# Walking an antibody across the surface of a transcriptional regulator

The surface covered here is a compact patch made from neighboring strands, a short loop and the helix that follows it. It is chemically mixed: acidic side chains sit beside nonpolar ones, with a few basic and polar groups between them. The target is a transcriptional regulator from Enterobacterales, and the sequence shown may be a single domain of it. The binder is an antibody Fv, a heavy and a light variable domain.

Every structure and every binding outcome described below is computed; none has been measured at the bench.

Target sequence: MTELNLLQTQADKAAALLKTLSHTQRLMILCVLIDKPGTEAGELTRISGLSASATSQHLARMKSEGLIEGIREARFIRYHIKNEAIFAVVQTLKNIYCPGE

Starting binder, heavy and light chains: VH: EVKLVESGPELKKPGETVKISCKASGFIFTVFLMNWVKQAPGKGLKWMGWIDANTGKPTYADDFKGRFAFSLETSASTAYLQINNLKNEDTATYFCARIFKPTMELDYWGQGTTLTVSS VL: DIVMTQAPATLSVTPGDRVSLSCRASQSVTHDLYWYQQKSHESPRLLLKYGSSPESGIPSRFSGSGSGSDFTLTINSVEPEDVGMYYCQNYKDGIVTFGGGTKLEIK

The two are predicted to dock like this:
Amino acid sequence: MTELNLLQTQADKAAALLKTLSHTQRLMILCVLIDKPGTEAGELTRISGLSASATSQHLARMKSEGLIEGIREARFIRYHIKNEAIFAVVQTLKNIYCPGE
Amino acid sequence: EVKLVESGPELKKPGETVKISCKASGFIFTVFLMNWVKQAPGKGLKWMGWIDANTGKPTYADDFKGRFAFSLETSASTAYLQINNLKNEDTATYFCARIFKPTMELDYWGQGTTLTVSS
Amino acid sequence: DIVMTQAPATLSVTPGDRVSLSCRASQSVTHDLYWYQQKSHESPRLLLKYGSSPESGIPSRFSGSGSGSDFTLTINSVEPEDVGMYYCQNYKDGIVTFGGGTKLEIK
């Protein structure tokens, strides 16, 4: 039935999004990008507590999935959340676990 | 499909009140800032301010602190602009437009509401 | 407070011309600059973001350059449908500011 297939396709998209979010460092990066859109990669590395290589891998994954975008500014890349659903979900999680921020 | 649909044209007299609506569809309303932009006849675009669709907190440009009020009906995905004590200089087209908070760009605009204030 | 100054106020051109529209900020805005087109009796349309990145569906003849305080919108080969007003816009510290606009018209 085409309606059941459509529901499964939508559920697959939601599950993939949640799977991307199910990582502490990616959640931390996204929380920073909510508060300070356009944060450059070096600052994200410092905040995440990871190596530059590991941070770069997380950023690349989120970018390939269309969740964030990187804008080159001279020798820096600045990142913005691009996906409405990711913004909504992470903001909700921030409100639940970090009230008052 | 993203849509911002504004209420129809208004004819008013000085001293009256008008309330313009902007109904949104096709996007997650609460993650946007809903903006109002004034364009007087033959003039440029003038930003009036925004209302945060998540918190309901308005921000007004300096020239629009006073007689202007932004509000929401979140359950209807609708933003409102109210102008009190109307003056002839309020004659303009009023646009609503959205900003996705992380990018700060006005990517979708309503069709505009024409307001005429005359005696 | 940032003042956005656009020049020229009116630009009269022949189809096929390459034209440049200037937008200058009173202080540096880095790359927080956006360009809009408004055709007669229409709503504005986002053309370029971050000074140079085209919005989806924008013809390739539109390009942007500049950074800091001086920005240029270039139309490589003007078409008759490009007639209208062009606005630059900046965001800084909770304030959105538009330039005064440039009118593009056909001779």
């Amino acid at each position: 039935m085409t309606e059941l297939n459509l529901l499964q396709t939508q559920a697959d998209k939601a599950a993939a999004l949640l799977k991307t979010l199910s990582h502490t460092q990616r959640l931390m990066i996204l929380c920073v990008l909510i508060d300070k859109p356009g944060t450059e990669a070096g600052e994200l590395t410092r905040i995440s507590g990871l190596s530059a290589s590991a941070t770069s891998q997380h950023l690349a994954r989120m970018k390939s999935e269309g969740l964030i975008e990187g804008i080159r500014e001279a020798r820096f890349i600045r990142y913005h959340i691009k996906n409405e659903a990711i913004f909504a979900v992470v903001q909700t999680l921030k409100n639940i676990y970090c009230p008052g921020e | 499909e993203v849509k911002l649909v504004e209420s129809g044209p208004e004819l008013k007299k000085p001293g009256e009140t008008v309330k313009i609506s902007c109904k949104a569809s096709g996007f997650i309303f609460t993650v946007f800032l809903m903006n109002w932009v004034k364009q007087a006849p033959g003039k440029g675009l003038k930003w009036m301010g925004w209302i945060d669709a998540n918190t309901g907190k308005p921000t007004y440009a300096d020239d629009f602190k006073g007689r202007f009020a932004f509000s929401l009906e979140t359950s209807a995905s609708t933003a409102y602009l109210q102008i009190n004590n109307l003056k002839n200089e309020d004659t303009a087209t009023y646009f609503c437009a959205r900003i996705f908070k992380p990018t700060m760009e006005l990517d979708y605009w309503g069709q505009g509401t024409t307001l005429t204030v005359s005696s | 407070d940032i003042v956005m100054t656009q020049a020229p106020a009116t630009l009269s051109v022949t189809p096929g011309d390459r034209v440049s529209l200037s937008c200058r900020a009173s202080q540096s805005v880095t790359h927080d600059l956006y360009w809009y087109q408004q055709k007669s009796h229409e709503s504005p349309r986002l053309l370029l973001k971050y000074g140079s990145s085209p919005e989806s569906g924008i013809p390739s003849r539109f390009s942007g350059s500049g950074s800091g305080s001086d920005f240029t919108l270039t139309i490589n080969s003007v078409e008759p449908e490009d007639v209208g007003m062009y606005y630059c816009q900046n965001y800084k510290d909770g304030i959105v500011t538009f330039g005064g606009g440039t009118k593009l018209e056909i001779k």

Residues are counted sequentially along each chain, not by an antibody numbering scheme. In the starting model, the heavy chain covers the target's helix, where Glu84, Phe87 and Ala88 lie, and the loop before it. Heavy Ile28, Val31 and Phe32 come from the first heavy loop (CDR-H1), and Arg98, Phe100, Lys101 and Pro102 from the third (CDR-H3). The light chain covers the strands: His31 lies against target Glu73, while Tyr50 hydrogen-bonds to Glu69 and rests on Ile71 and His80.

Each round changes one or two residues of the parent sequence, meaning the best design so far by prediction.

## 1. Heavy P102A

This substitution replaces heavy Pro102, in CDR-H3, with alanine. The binder bearing P102A is predicted to stick to the target better than the parent sequence, so it becomes the new parent. Pro102 makes a backbone hydrogen bond to target His80 and packs against Ile81 and Phe87. Ala102 does all of the same, so the listed contacts do not explain the gain. What they do show is that proline's ring is not needed to hold this spot.

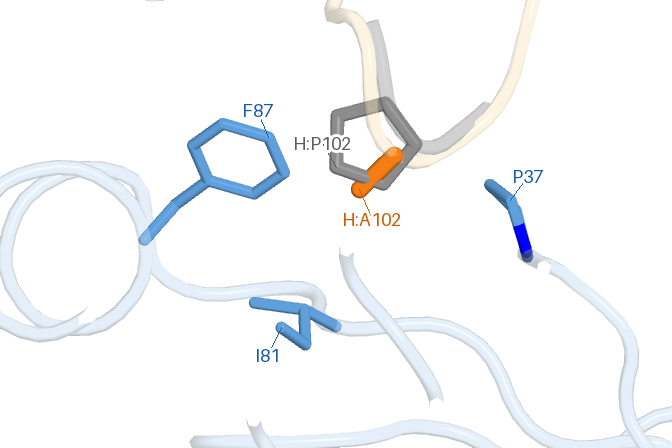
Heavy P102A, with the old proline in gray, the new alanine in orange, and target residues Pro37, Ile81 and Phe87 in blue. In every panel, a dashed line is a polar contact in that particular model; the text goes by what most predictions agree on, which may be fewer bonds.

## 2. Heavy A102W

Heavy Ala102 now becomes tryptophan. In this model, A102W renders the binder far less sticky toward the target, and the parent stays as it was. Ala102 holds His80 through its backbone and sits on Ile81 and Phe87. With Trp102, the model no longer settles on a placement that can be trusted, so no new contacts can be read. A likely reason is size: the bulky indole may not fit where a methyl group did.

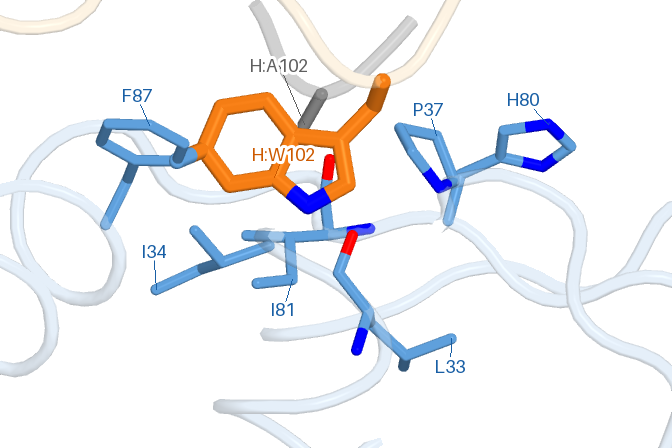
Heavy A102W beside target residues Leu33, Ile34, Pro37, His80, Ile81 and Phe87.

## 3. Light Y50L

Light Tyr50, in CDR-L2, becomes leucine. Against the target, the Y50L variant is predicted to perform worse than the parent sequence, and it is set aside. Tyr50 hydrogen-bonds to target Glu69 and packs on Ile71 and His80; Leu50 keeps only Ile71. Heavy Thr103 picks up a contact with His80, which evidently does not compensate. Leucine's side chain is nonpolar and cannot hydrogen-bond to Glu69, which probably accounts for part of the loss.

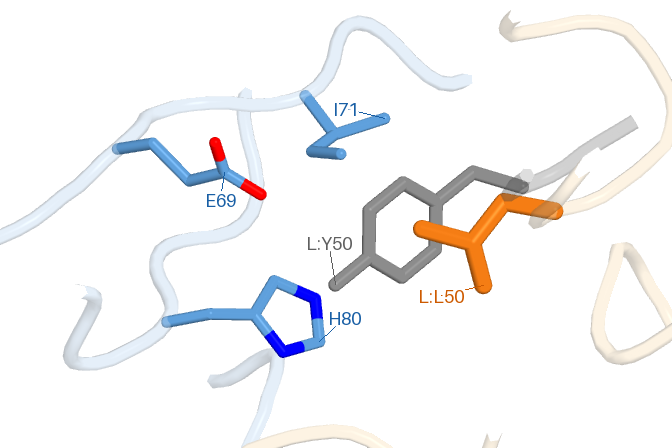
Light Y50L near target residues Glu69, Ile71 and His80.

## 4. Light H31S

Light His31, in CDR-L1, becomes serine. On this prediction, H31S would make binding no different to any clear degree, and the parent is kept. His31 makes a backbone hydrogen bond to target Glu73, forms a second hydrogen bond to it, and packs on Glu73 and Arg78. Ser31 retains only the backbone bond. The inference is that the imidazole's extra contacts add little here, despite looking impressive on paper.

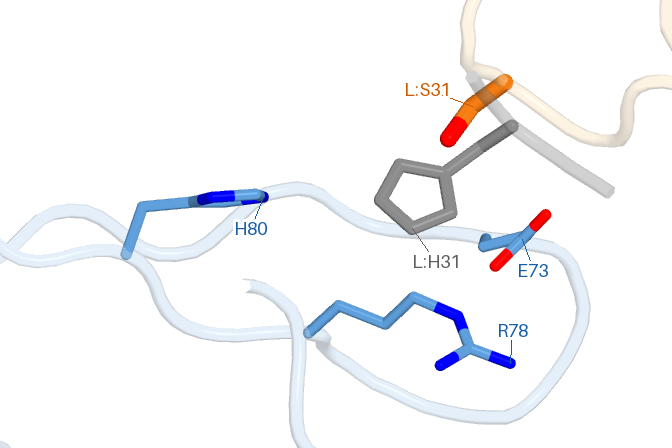
Light H31S with target residues Glu73, Arg78 and His80.

## 5. Heavy R98H

Heavy Arg98, at the start of CDR-H3, becomes histidine. As a variant of the parent sequence, R98H is predicted to be a far weaker binder of the target, and it is not carried forward. Arg98 forms a salt bridge, a pairing of opposite charges, with target Glu84. The model finds no dependable placement for the histidine version. Histidine is shorter and mostly uncharged at neutral pH, so it is probably a poor stand-in for arginine beside an acid.

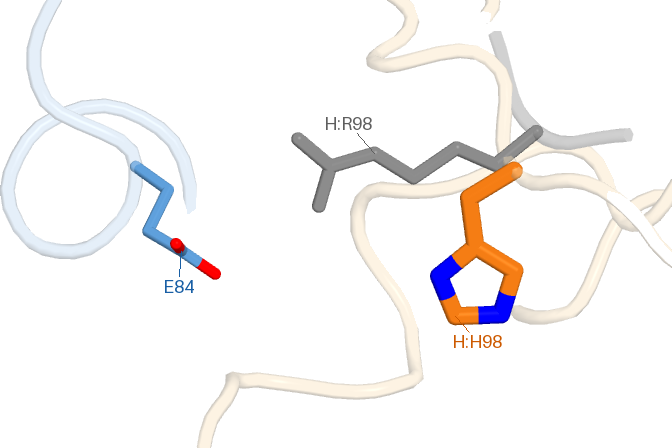
Heavy R98H facing target residue Glu84.

## 6. Heavy R98K with heavy F100W

Two CDR-H3 substitutions arrive together: Arg98 to lysine and Phe100 to tryptophan. The sequence containing both is predicted to bind the target much more loosely, so the parent remains. Arg98 pairs with target Glu84, while Phe100 spreads over Ile81, Lys82, Asn83, Glu84 and Phe87. The model gives no reliable placement for the double variant. Lysine preserves the positive charge and tryptophan adds bulk, but this round cannot say which change does the damage.

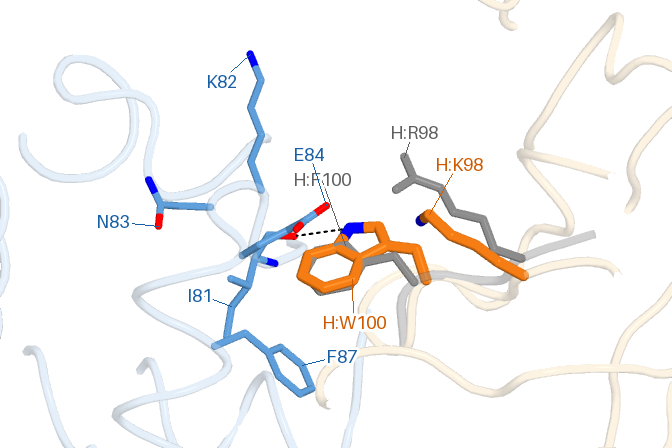
Heavy R98K and F100W together, near target residues Ile81, Lys82, Asn83, Glu84 and Phe87.

## 7. Heavy I28V

Heavy Ile28, in CDR-H1, becomes valine, a side chain one carbon shorter. The binder bearing I28V is predicted to stick to the target worse than the parent sequence, which therefore stands. Both residues make a backbone hydrogen bond to target Glu84 and pack against it, but Val28 loses Ile28's contact with Ala85. The smaller nonpolar surface plausibly explains the drop.

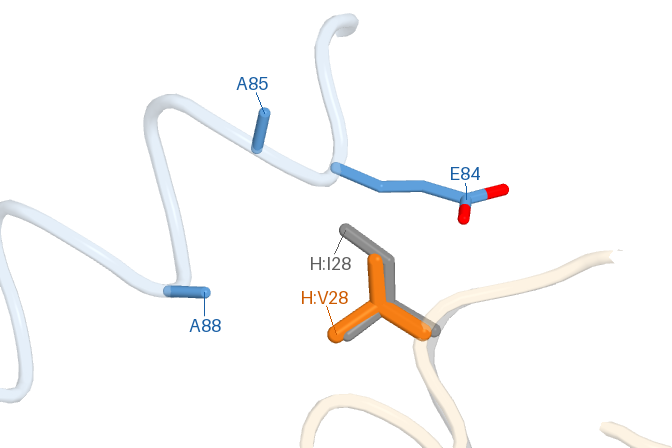
Heavy I28V near target residues Glu84, Ala85 and Ala88.

## 8. Light Y50D

Light Tyr50 is changed again, this time to aspartate. In this model, Y50D renders the binder less sticky toward the target, and the parent is retained. The hydrogen bond to target Glu69 and the packing on His80 disappear, leaving only Ile71. Heavy Thr103 gains His80, but heavy Phe100 loses Ile81, and the backbone bonds from heavy Ala102 to His80 and light His31 to Glu73 also go. Placing a negative charge near acidic Glu69 is a likely part of the problem.

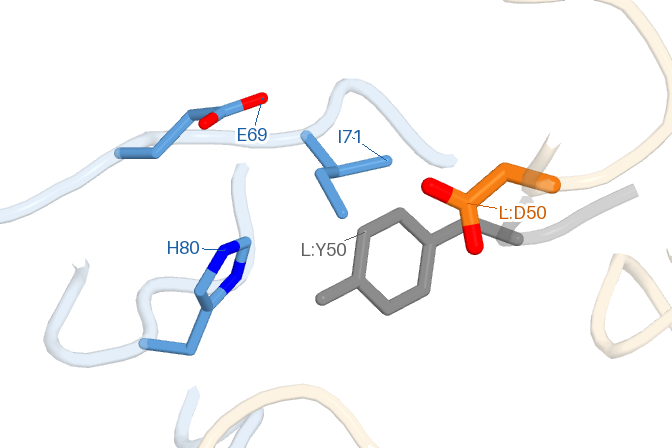
Light Y50D near target residues Glu69, Ile71 and His80.

## 9. Light Y50V

The same tyrosine now becomes valine. Against the target, the Y50V variant is predicted to perform worse than the parent sequence, which is kept. Val50 has no lasting contact with the target at all. Heavy Asn54 gains Gln91 and heavy Thr103 gains His80, while the same three contacts vanish elsewhere as with aspartate. Valine is probably too small to replace tyrosine's broad ring, and it has no polar group to offer.

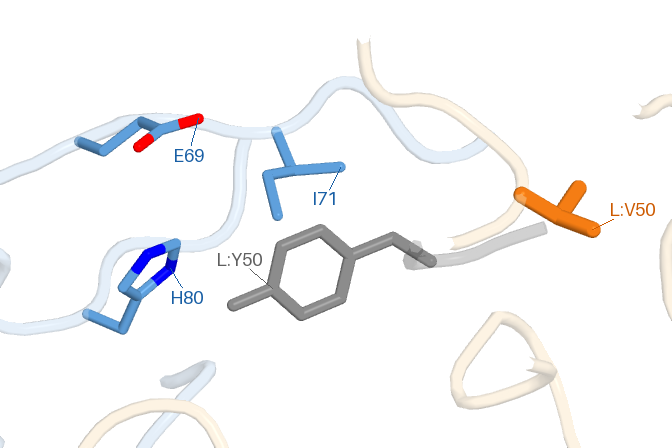
Light Y50V near target residues Glu69, Ile71 and His80.

## 10. Light H31D with light Y50N

Here light His31 becomes aspartate and light Tyr50 becomes asparagine. On this prediction, the pair would make binding far weaker, and neither is carried forward. The parent's contacts with target Glu73 and Arg78 through His31, and with Glu69, Ile71 and His80 through Tyr50, have no trustworthy counterpart in the new model. An added acid close to Glu73 may well be unfavorable, but the two effects cannot be separated.

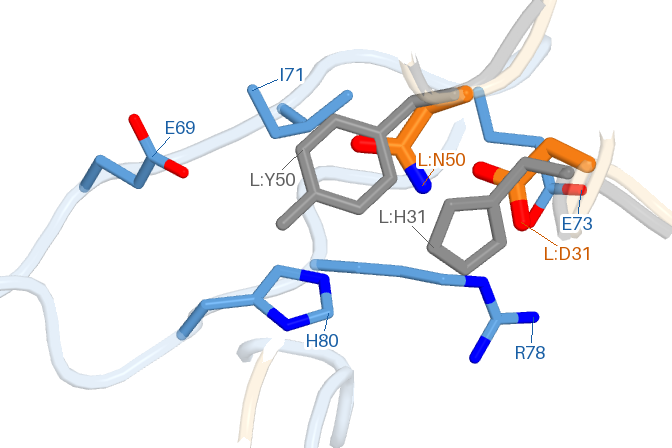
Light H31D and Y50N, laid onto the earlier design's pose, with target residues Glu69, Ile71, Glu73, Arg78 and His80.

## 11. Light Y50P

Light Tyr50 becomes proline. As a variant of the parent sequence, Y50P is predicted to be a far weaker binder of the target, so the parent is unchanged. Tyr50's hydrogen bond to Glu69 and its packing on Ile71 and His80 have no dependable replacement. Proline has neither an aromatic ring nor a hydroxyl group, which likely leaves it unable to do tyrosine's work.

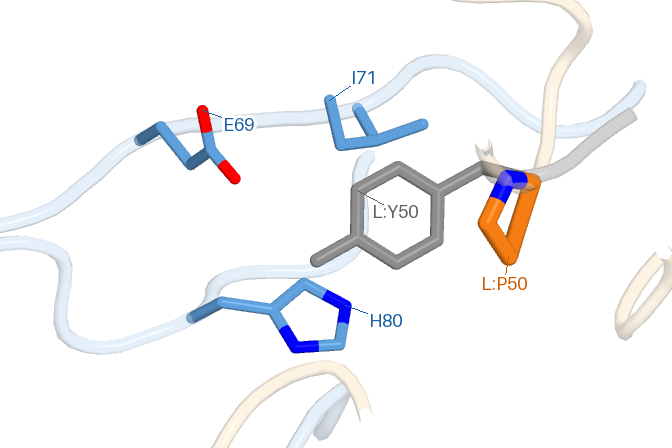
Light Y50P, laid onto the earlier design's pose, near target residues Glu69, Ile71 and His80.

## 12. Heavy E105Y with light S53I

Heavy Glu105, in CDR-H3, becomes tyrosine, and light Ser53, in CDR-L2, becomes isoleucine. The sequence containing both is predicted to bind the target more tightly and becomes the new parent. Glu105 has no stable contact, and Tyr105 only grazes target Glu69. Ser53 grazes Ile71, whereas Ile53 packs firmly on it. Meanwhile, heavy Arg98's salt bridge with Glu84 and light Tyr50's hydrogen bond to Glu69 are lost. The nonpolar match between Ile53 and Ile71 is a plausible source of the gain, but the credit cannot be divided.

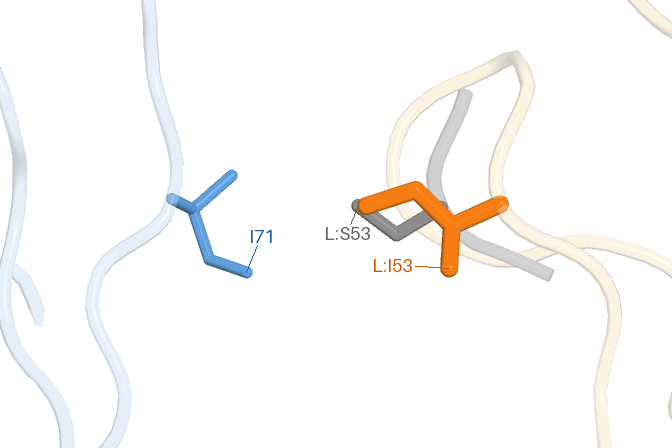
Light S53I against target residue Ile71.

## 13. Light H31I

Light His31 becomes isoleucine. The binder bearing H31I is predicted to stick to the target better than the parent sequence, and it takes over as parent. His31's two hydrogen bonds to Glu73 disappear, as does one from neighboring light Thr30; Ile31 still packs on Glu73. On contacts alone this looks like a loss, so they do not explain the improvement.

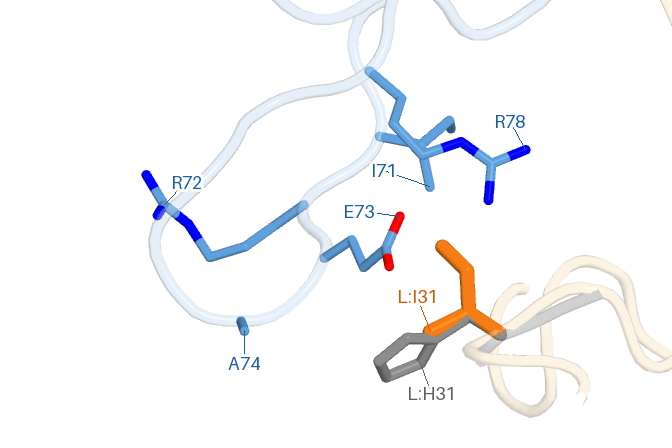
Light H31I near target residues Ile71, Arg72, Glu73, Ala74 and Arg78.

## 14. Light V29I

Light Val29, also in CDR-L1, becomes isoleucine. In this model, V29I renders the binder neither clearly more nor clearly less sticky toward the target, and the parent is kept. Neither side chain has a lasting contact with the target, which fits the small effect: one extra carbon away from the interface has little to act on.

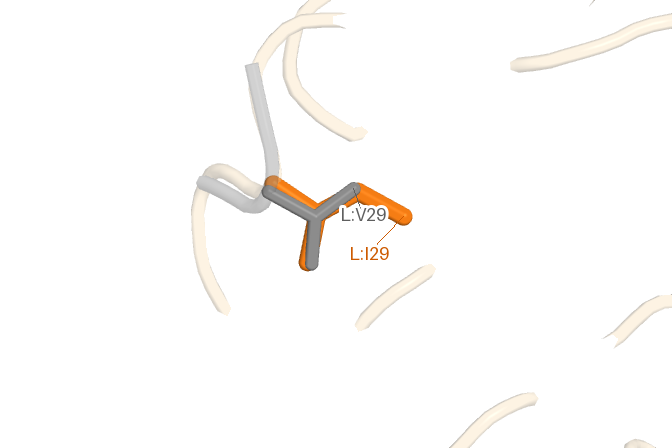
Light V29I, with no target residue close enough to be drawn.

## 15. Heavy P58T

Heavy Pro58, in CDR-H2, becomes threonine. Against the target, the P58T variant is predicted to perform about on par with the parent sequence, which stays in place. Neither residue keeps a contact with the target. Exchanging a nonpolar side chain for a polar one probably matters little at this distance.

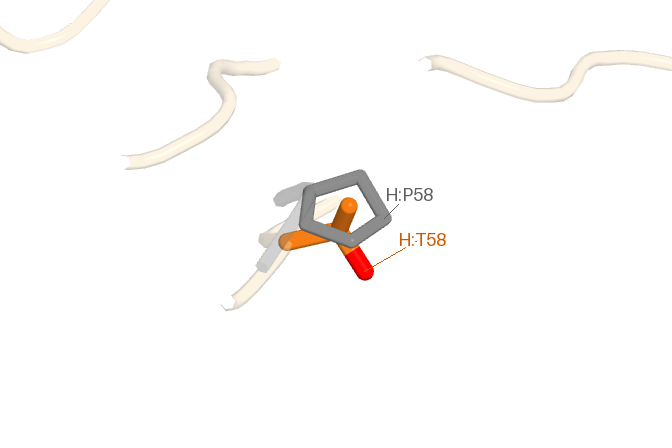
Heavy P58T, with no target residue close enough to be drawn.

## 16. Heavy A102Y with light T30H

Heavy Ala102 becomes tyrosine and light Thr30 becomes histidine. On this prediction, the pair would make binding far weaker, and the parent remains. Ala102 bonds to His80 through its backbone and packs on Ile81 and Phe87; Thr30 packs on Glu73. The model offers no reliable placement for either replacement. Tyrosine's bulk is a reasonable suspect, since tryptophan alone also fails at 102, but the histidine's share is unknown.

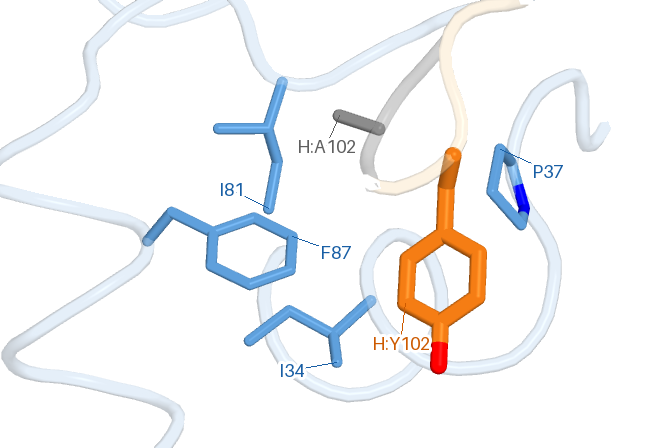
Heavy A102Y near target residues Ile34, Pro37, Ile81 and Phe87.

## 17. Heavy V31Y

Heavy Val31, in CDR-H1, becomes tyrosine. As a variant of the parent sequence, V31Y is predicted to be a far weaker binder of the target, and it is dropped. Val31 nestles against Glu84, Phe87 and Ala88 on the target's helix. No believable placement emerges for Tyr31, perhaps because its much larger side chain does not fit in valine's place.

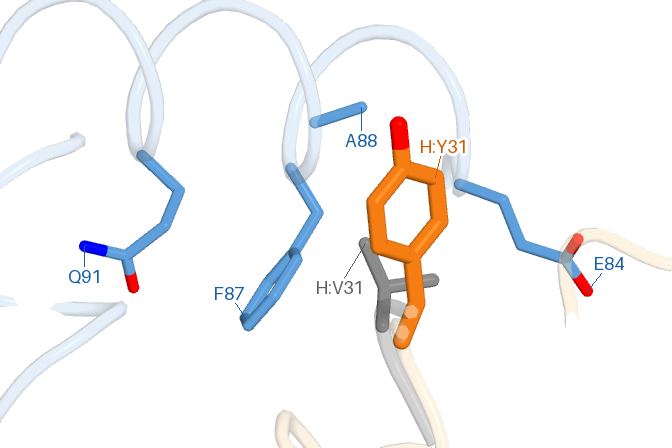
Heavy V31Y near target residues Glu84, Phe87, Ala88 and Gln91.

## 18. Heavy R98D

Heavy Arg98 becomes aspartate. The sequence containing R98D is predicted to bind the target much more loosely, so the parent is kept. In this parent Arg98 only brushes Glu84, and Asp98 has no stable contact; heavy Lys101 also loses its hydrogen bond to Gln91. Reversing the charge next to an acid probably creates repulsion, even where the original contact is slight.

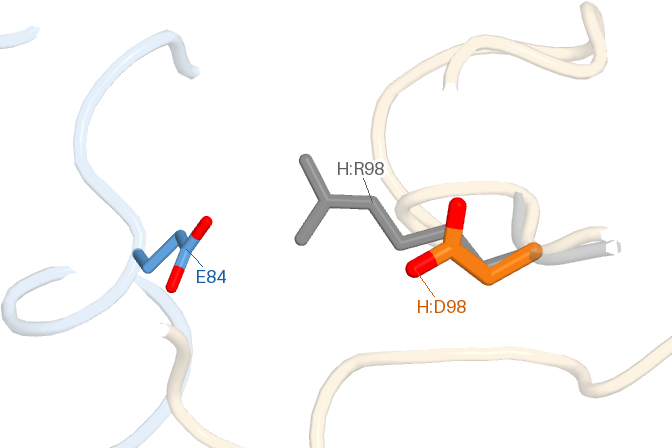
Heavy R98D facing target residue Glu84.

## The best design

The overall best is the parent that emerges from round 13. It carries heavy P102A and E105Y with light H31I and S53I, and is predicted to bind far better than the starting design.

Best binder, heavy and light chains: VH: EVKLVESGPELKKPGETVKISCKASGFIFTVFLMNWVKQAPGKGLKWMGWIDANTGKPTYADDFKGRFAFSLETSASTAYLQINNLKNEDTATYFCARIFKATMYLDYWGQGTTLTVSS VL: DIVMTQAPATLSVTPGDRVSLSCRASQSVTIDLYWYQQKSHESPRLLLKYGSIPESGIPSRFSGSGSGSDFTLTINSVEPEDVGMYYCQNYKDGIVTFGGGTKLEIK

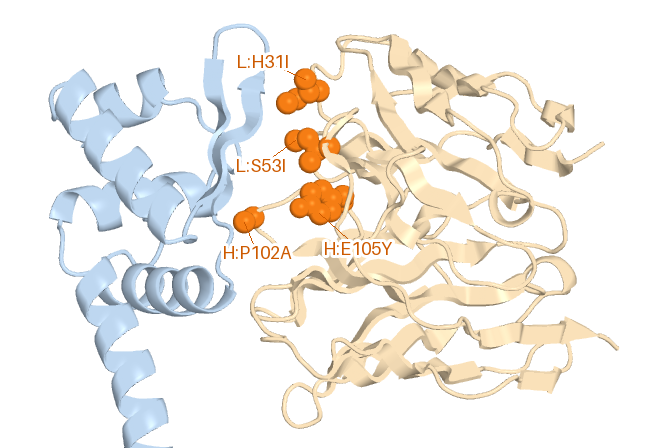
The whole final complex, with the target in pale blue, the binder in pale orange, and the side chains that differ from the start as orange spheres.

## What this target wants from a binder

On the helix side, the predictions favor compact nonpolar residues in CDR-H1: isoleucine at heavy 28, where even valine costs something, and valine at 31, where tyrosine fails. In CDR-H3, Phe100 covers Ile81 and Phe87, though its only replacement was tested alongside another change. Position 102 favors a small residue; tryptophan fails alone, and tyrosine fails in company. Arginine is favored at 98, near Glu84. Histidine and aspartate each fare far worse there, while lysine was never tested alone.

On the strand side, the predictions favor tyrosine at light 50, which in the final model packs on Ile71 and His80 and hydrogen-bonds to His80. Leucine, valine, aspartate and proline all do worse. Isoleucine at light 53 suits Ile71, though its benefit is not separated from that of heavy Tyr105. At light 31, serine roughly matches histidine and isoleucine beats it, so hydrogen bonds to Glu73 seem dispensable.

What to avoid follows from the same surface: added acids near Glu69 and Glu84, and large aromatic rings where a small side chain already fits. The contact list is a guide, not a verdict, since two of the gains came with no new contact to explain them.